Interviewer: The target is a phosphohydrolase from Micrococcales: MTDSRIDDPVVSAARAIATIAHRGQTDKLGQNYIEHPRRVAGCVSEPTEQAIAWLHDVLEDTDVTEHDLREAGIPDDVIAGVRLMTRSDDISDAQYYAAIAANPQVRAVKLADIADNTADWRVAQLDAPTRERLAAKYAKARAALGA
The starting minibinder is: MKGKKMTKVLKEIIKDLVEFLKEKFPEHKPVIKFIYKLLERMGESEMDEDEVIELLVEVVKELLPLDDEDFEKLKKEFKKEFKKMKEKED

The predicted pose of the binder on its target:
């Protein structure tokens, strides 16, 4: 185990970028949005997975681009993982989850992402119809990922 | 306007911090350069100077494995420059 005060440089860079990129954003509960990537990163163990987790909403929710990430020195495998985590109008849900399932590291991050989005403390504040719709949605997502 | 009024003092503080970080942590040079560019872009889009300062402090805490002594020195310098800038606004 390395010194607990020294992080993997890629993970540190991903964390710093995500912190700045998500500045001023809040989740549905009014909490700083960065806390979601932080929790997801805490649920995976490999440095590549942790970097993907920190950055997983950056392309979708911020002005940061893949070019920006490459210029910042983020490795191509991390960038590819973030791309797989990013929705687009060109890809069906089935295609999205199939691509993620084919990549074990991204699959691990997506399962952690789903777990955070469905955590009891987060969903308890939603009305029952909304909770039921989200539960059904994420049950299908987990099944598509083989979980 | 905040973008037009991201003061010379704040820009110098950020510049000095960026140079310090690049020398102390050469393995992080690419991301430090990107963070500086992002902060400039945010300042031009009317980001509050206080918000920039708070975010910068947060980034230093997340990015750098500074020992407690070095971190307190950086914090003290940052707060000193911020206080100086605030007094000019009064």
């Amino acid at each position: 185990m390395t010194d607990s005060r020294i992080d993997d440089p890629v993970v540190s860079a991903a964390r710093a970028i995500a912190t700045i990129a998500h500045r001023g954003q809040t989740d549905k509960l009014g909490q700083n949005y960065i806390e979601h990537p932080r929790r997801v990163a805490g649920c995976v163990s490999e440095p590549t997975e942790q970097a993907i987790a920190w950055l997983h909403d950056v392309l979708e929710d911020t002005d940061v681009t893949e070019h920006d990430l490459r210029e910042a020195g983020i490795p191509d495998d991390v960038i590819a993982g973030v791309r797989l985590m990013t929705r687009s109008d060109d890809i069906s849900d089935a295609q999205y989850y199939a691509a993620i399932a084919a990549n074990p590291q991204v699959r691990a991050v997506k399962l952690a992402d789903i777990a955070d989005n469905t955590a009891d403390w987060r969903v308890a504040q939603l009305d029952a119809p909304t909770r039921e719709r989200l539960a059904a949605k994420y049950a299908k997502a987990r099944a598509a990922l083989g979980a | 306007m905040k973008g037009k009024k991201m003061t010379k003092v704040l820009k110098e503080i950020i510049k000095d911090l960026v140079e310090f970080l690049k020398e102390k942590f050469p393995e992080h040079k690419p991301v430090i350069k990107f963070i500086y560019k992002l902060l400039e872009r945010m300042g031009e889009s009317e980001m509050d100077e206080d918000e920039v300062i708070e975010l910068l402090v947060e980034v230093v805490k997340e990015l750098l494995p500074l020992d407690d002594e070095d971190f307190e020195k950086l914090k003290k310098e940052f707060k000193k420059e911020f206080k100086k800038m605030k007094e000019k606004e009064d």

Designer: All structures and outcomes here are computed, with each substitution's effect inferred from a prediction rather than measured.

Interviewer: What does R41Q do in the binder's second helix?

Designer: Predicted affinity stays about the same. Neither version has a reliable placement on the target, so there are no contacts to compare. The starting sequence remains the working design.

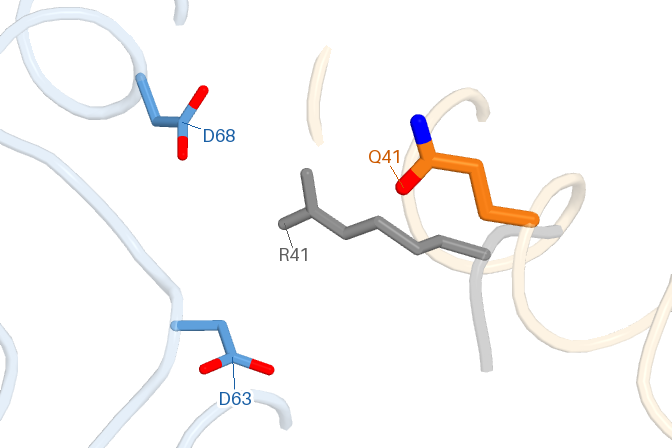
R41Q near target D63 and D68, with the old side chain gray, the new one orange and target residues blue. The close-ups each come from a single predicted structure, whose polar contacts are dashed; the description keeps to bonds found in a majority of the models.

Interviewer: And F34R, in the same helix?

Designer: It is predicted to diminish binding, and F34 stays. An aromatic ring gives way to a positive charge, but with the binder's placement still uncertain, no contact explains the result.

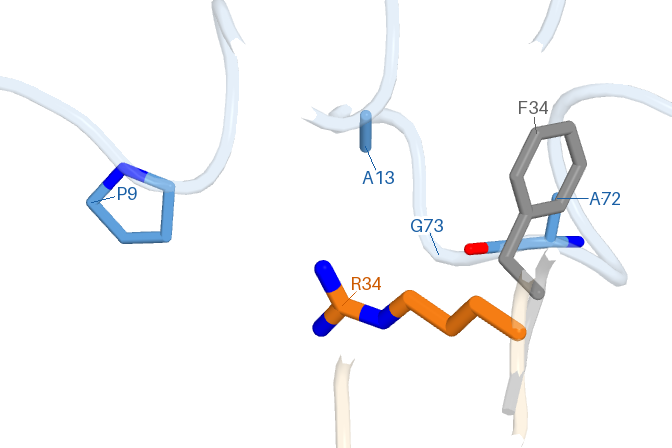
F34R with target P9, A13, A72 and G73, the old binder laid onto the new pose.

Interviewer: What about P65A, in the loop after the third helix?

Designer: Predicted affinity rises, making this the working design. The binder now takes a defined position, with A65 against target I6. Removing proline's ring may free the loop to settle.

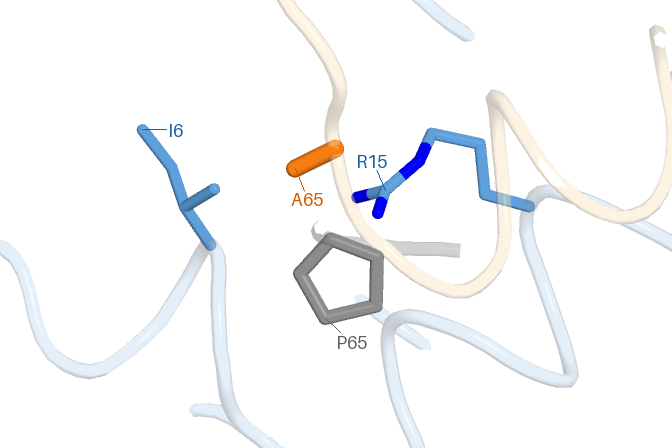
P65A with target I6 and R15, the old binder laid onto the new pose.

Interviewer: How does L55S+D67T compare?

Designer: The pair is expected to enhance affinity and is carried forward. In the third helix, L55 lay against target I20 and R23, whereas serine hydrogen-bonds to that arginine. Loop position 67 makes no lasting contact either way. Binder L39 and M42 replace I35 against target I20, while binder E62 leaves target A16 and binder L63 loses a backbone hydrogen bond to target S12. Neither substitution can be credited alone.

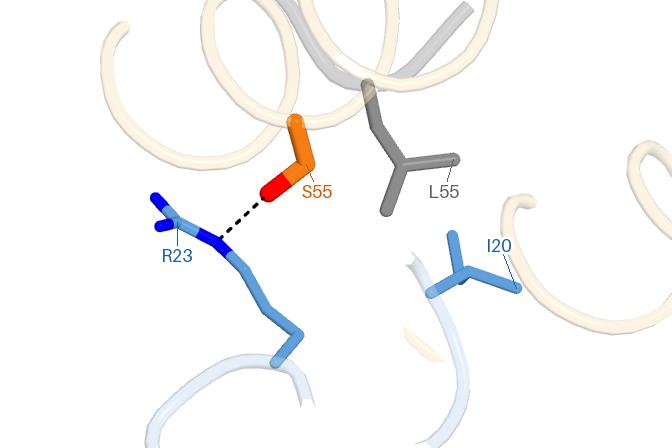
L55S with target I20 and R23.

Interviewer: What happens with M42I, in the second helix?

Designer: It is predicted to boost binding and joins the working design. Methionine touched target I20, and isoleucine meets both I20 and R23. Its stiffer, branched shape may fit this nonpolar spot better.

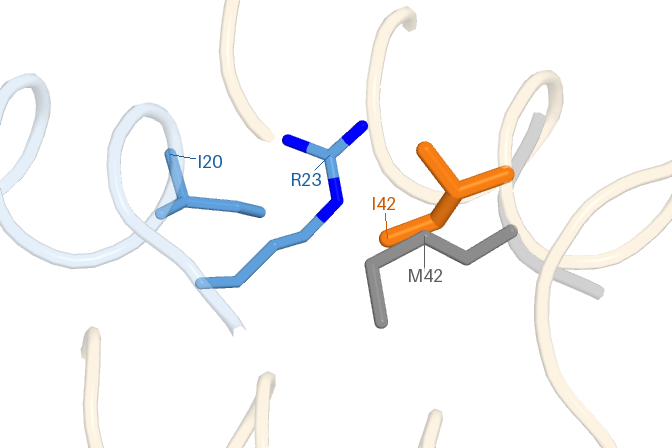
M42I with target I20 and R23.

Interviewer: And F34N?

Designer: Predicted affinity falls sharply. F34 rests against target I17, V64, D68 and A72, a largely hydrophobic patch, and the mutant has no dependable pose. A small polar amide probably cannot replace the ring, so F34 stays.

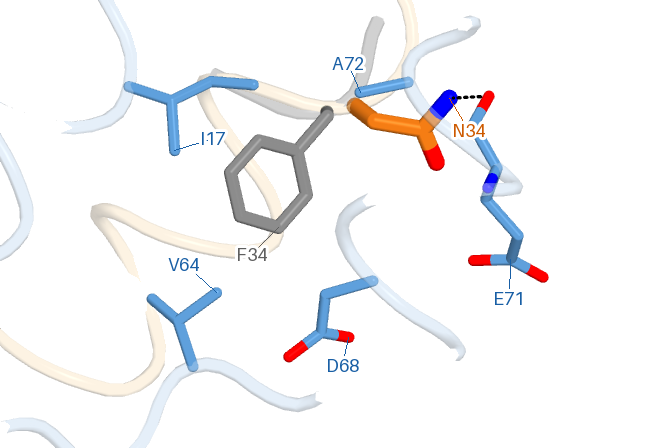
F34N with target I17, V64, D68, E71 and A72.

Interviewer: What does E27K do, in the loop before the second helix?

Designer: It is expected to reduce affinity greatly and is dropped. E27 touches target P9, and with lysine the binder's placement becomes uncertain. Contact with an uncharged proline doesn't explain why reversing the charge matters so much.

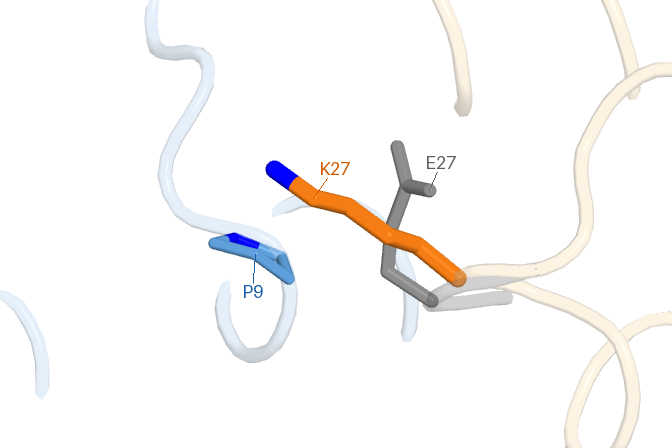
E27K with target P9.

Interviewer: How about E62D, in the third helix?

Designer: Predicted affinity falls steeply, so glutamate stays. E62 forms salt bridges with target R15 and R38, a backbone hydrogen bond to R15, and close contacts with R15 and T19. Aspartate keeps the charge but yields no reliable pose, perhaps because it is one carbon shorter.

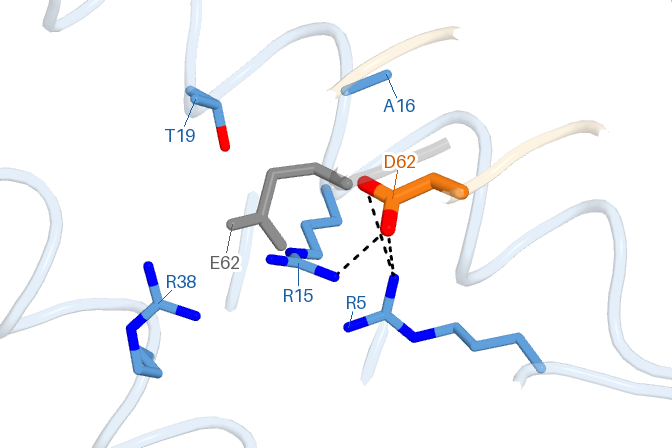
E62D with target R15, T19 and R38.

Interviewer: And L63M, next door?

Designer: This mutant is predicted to diminish binding greatly and is set aside. Leucine sits against target S12 and A16, while methionine leaves the complex poorly defined. Both are hydrophobic, so leucine's shape seems to matter against these small residues.

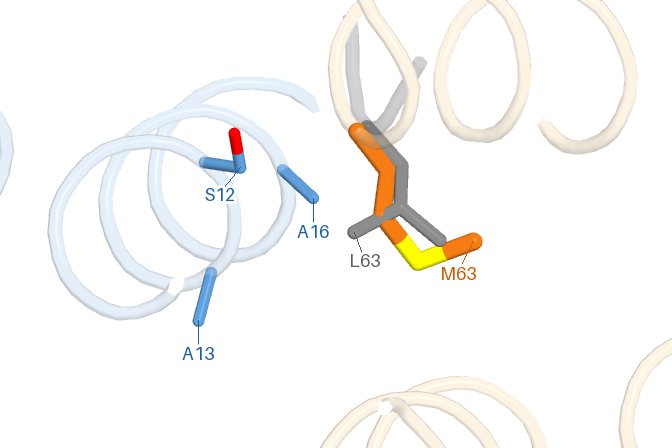
L63M with target S12, A13 and A16.

Interviewer: What comes of P30A+F34N?

Designer: Predicted affinity falls a long way, and neither is kept. P30, early in the second helix, touches target A72 beside F34, and the mutant has no settled position. F34N alone already does this, so P30A's own effect is unknown.

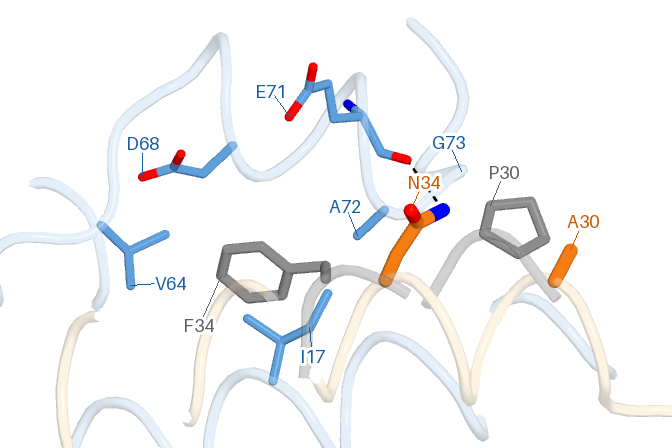
P30A+F34N with target I17, V64, D68 and A72.

Interviewer: What about F34I?

Designer: It is expected to reduce affinity severely, so the working design stands. Isoleucine keeps target D68 and A72 and adds E71, but loses I17 and V64. Binder I35 picks up target I17 and I20, and binder L38 reaches target V64. Meanwhile binder E27 and H28 leave target P9, and binder V31 leaves target I17. The smaller side chain apparently reseats the helix.

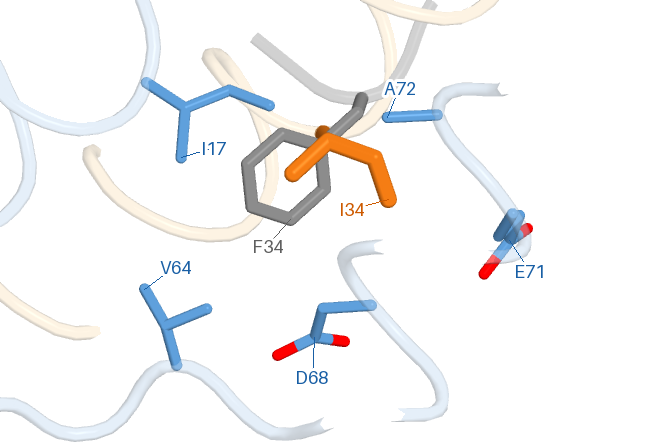
F34I with target I17, V64, D68, E71 and A72.

Interviewer: And L63E?

Designer: Predicted affinity falls heavily, and leucine is retained. Its fit against target S12 and A16 gives way to an uncertain pose. As with methionine, the branched shape is gone, and burying a charge there may add a cost.

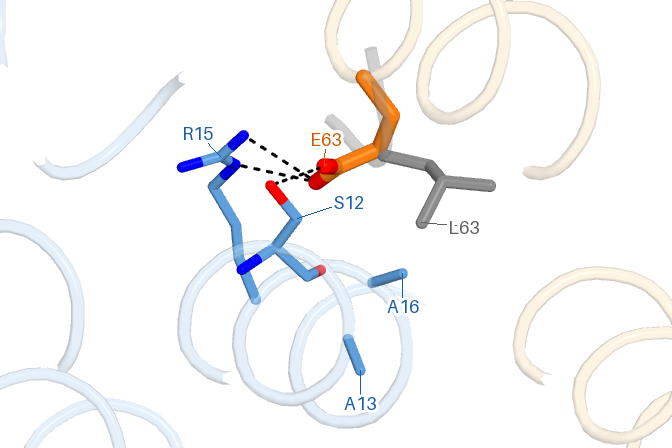
L63E with target S12, A13, R15 and A16.

Interviewer: How does F34L+L64E fare?

Designer: The pair is predicted to diminish binding and is not adopted. L34 keeps target I17, D68 and A72 but misses V64. Binder position 64, in the third helix, has no consistent contact before or after. Binder K37 gains a salt bridge to target D68, and binder I35 and L38 meet target I20 and A21, respectively. However, the contacts with target P9 and binder V31's backbone hydrogen bond to target A72 disappear. Leucine may be an incomplete substitute for the ring, though L64E could contribute.

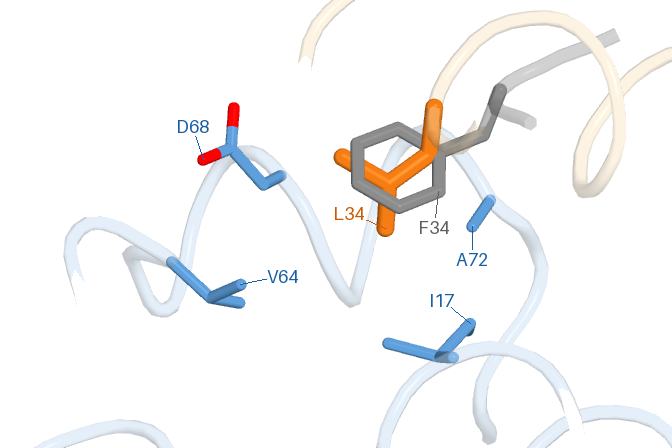
F34L with target I17, V64, D68 and A72.

Interviewer: What does E62S do?

Designer: It is expected to reduce affinity markedly, so E62 remains. Serine hydrogen-bonds to target R15, and its backbone to S12 and R15, and it touches R15 and A16. But the salt bridges and the target T19 contact vanish, while binder E27 leaves target P9 and binder L63 leaves target S12. Together with aspartate, this suggests the position needs both charge and reach.

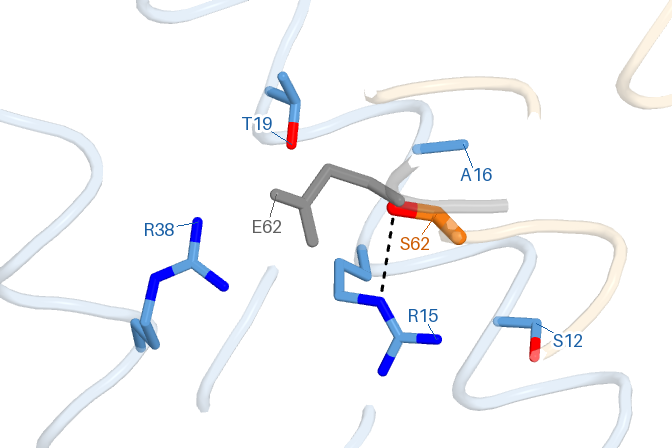
E62S with target S12, R15, A16, T19 and R38.

Interviewer: And E46D, at the end of the second helix?

Designer: Predicted affinity falls substantially, and the substitution is discarded. E46 pairs with target R23, despite lying near negatively charged target D63. Aspartate holds no lasting contact, probably for lack of length. Binder R41's salt bridge to target D63 also goes, as does binder E27's contact with target P9.

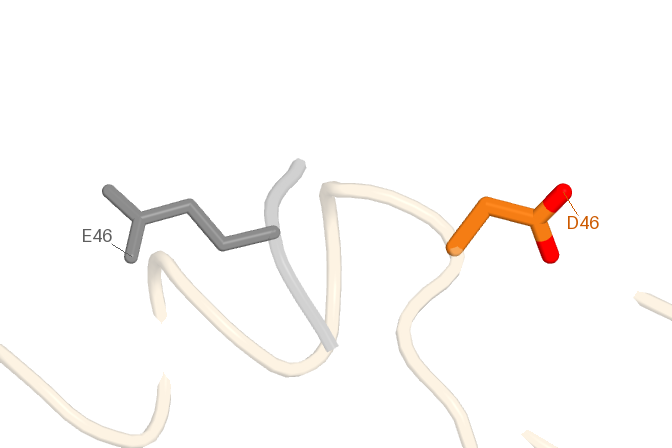
E46D, with the old binder laid onto the new pose and no target residue close enough to draw.

Interviewer: What about A65N?

Designer: That is predicted to boost binding, and it becomes the working design. By now A65 only grazes target R15, whereas asparagine lies against it. The larger side chain plausibly closes a gap beside this loop.

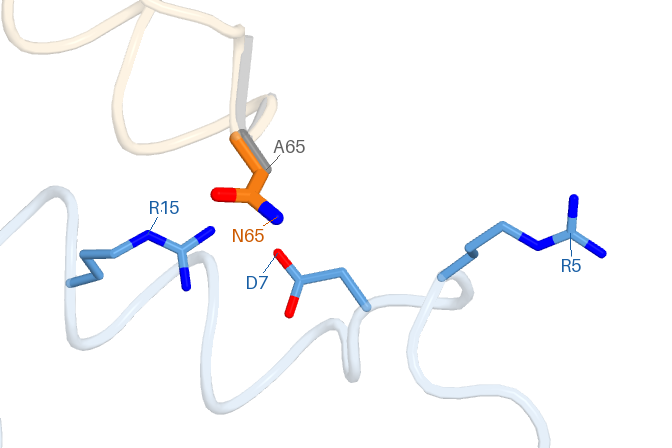
A65N with target R5, D7 and R15.

Interviewer: And L38E+L66M?

Designer: Predicted affinity rises, and both are kept. In the second helix, E38 touches target I20 just as leucine did. Loop position 66 has no persistent contact with either side chain, while binder V59 gains target T19. These contacts explain little, and the substitutions' effects cannot be separated.

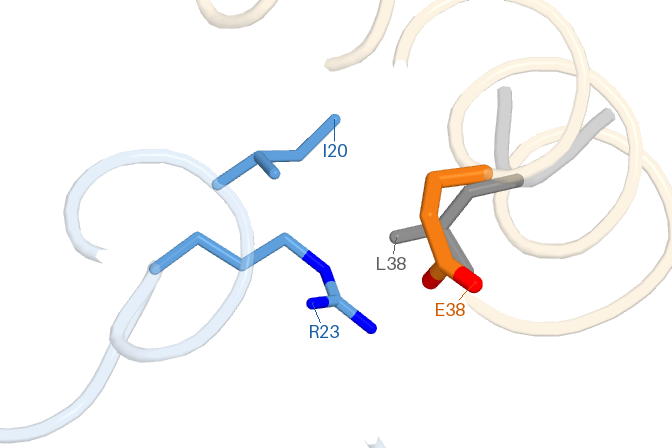
L38E with target I20 and R23.

Interviewer: Which design comes out best overall?

Designer: The one carrying L38E+M42I+L55S+P65N+L66M+D67T. It has a confidently modelled interface and far higher predicted affinity than the start.
Its sequence is: MKGKKMTKVLKEIIKDLVEFLKEKFPEHKPVIKFIYKELERIGESEMDEDEVIESLVEVVKELLNMTDEDFEKLKKEFKKEFKKMKEKED

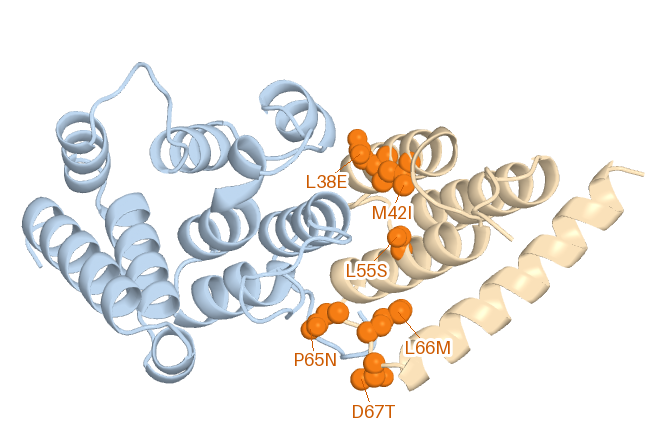
The final complex, with the target pale blue, the binder pale orange and side chains that differ from the start as orange spheres.

Interviewer: What does this target want from a binder?

Designer: The predictions favor a pair of helices covering its hydrophobic surface, flanked by salt bridges. On the binder, they favor aromatic F34 against target I17, V64 and A72, branched I42 against target I20 and R23, and L63 against target S12 and A16. Binder V31, L39 and V59 extend that nonpolar face.

They also favor full-length glutamates: binder E62 for target R15 and R38, and binder E46 for target R23. At binder position 65, alanine is preferred to proline, and asparagine later to alanine, though neither its contact nor S55's hydrogen bond stands out in the final model.

The changes to avoid are replacing the ring at 34, shortening either glutamate, swapping leucine 63 for methionine or glutamate, and putting lysine at 27. Even conservative substitutions at the anchoring positions can sharply lower predicted affinity.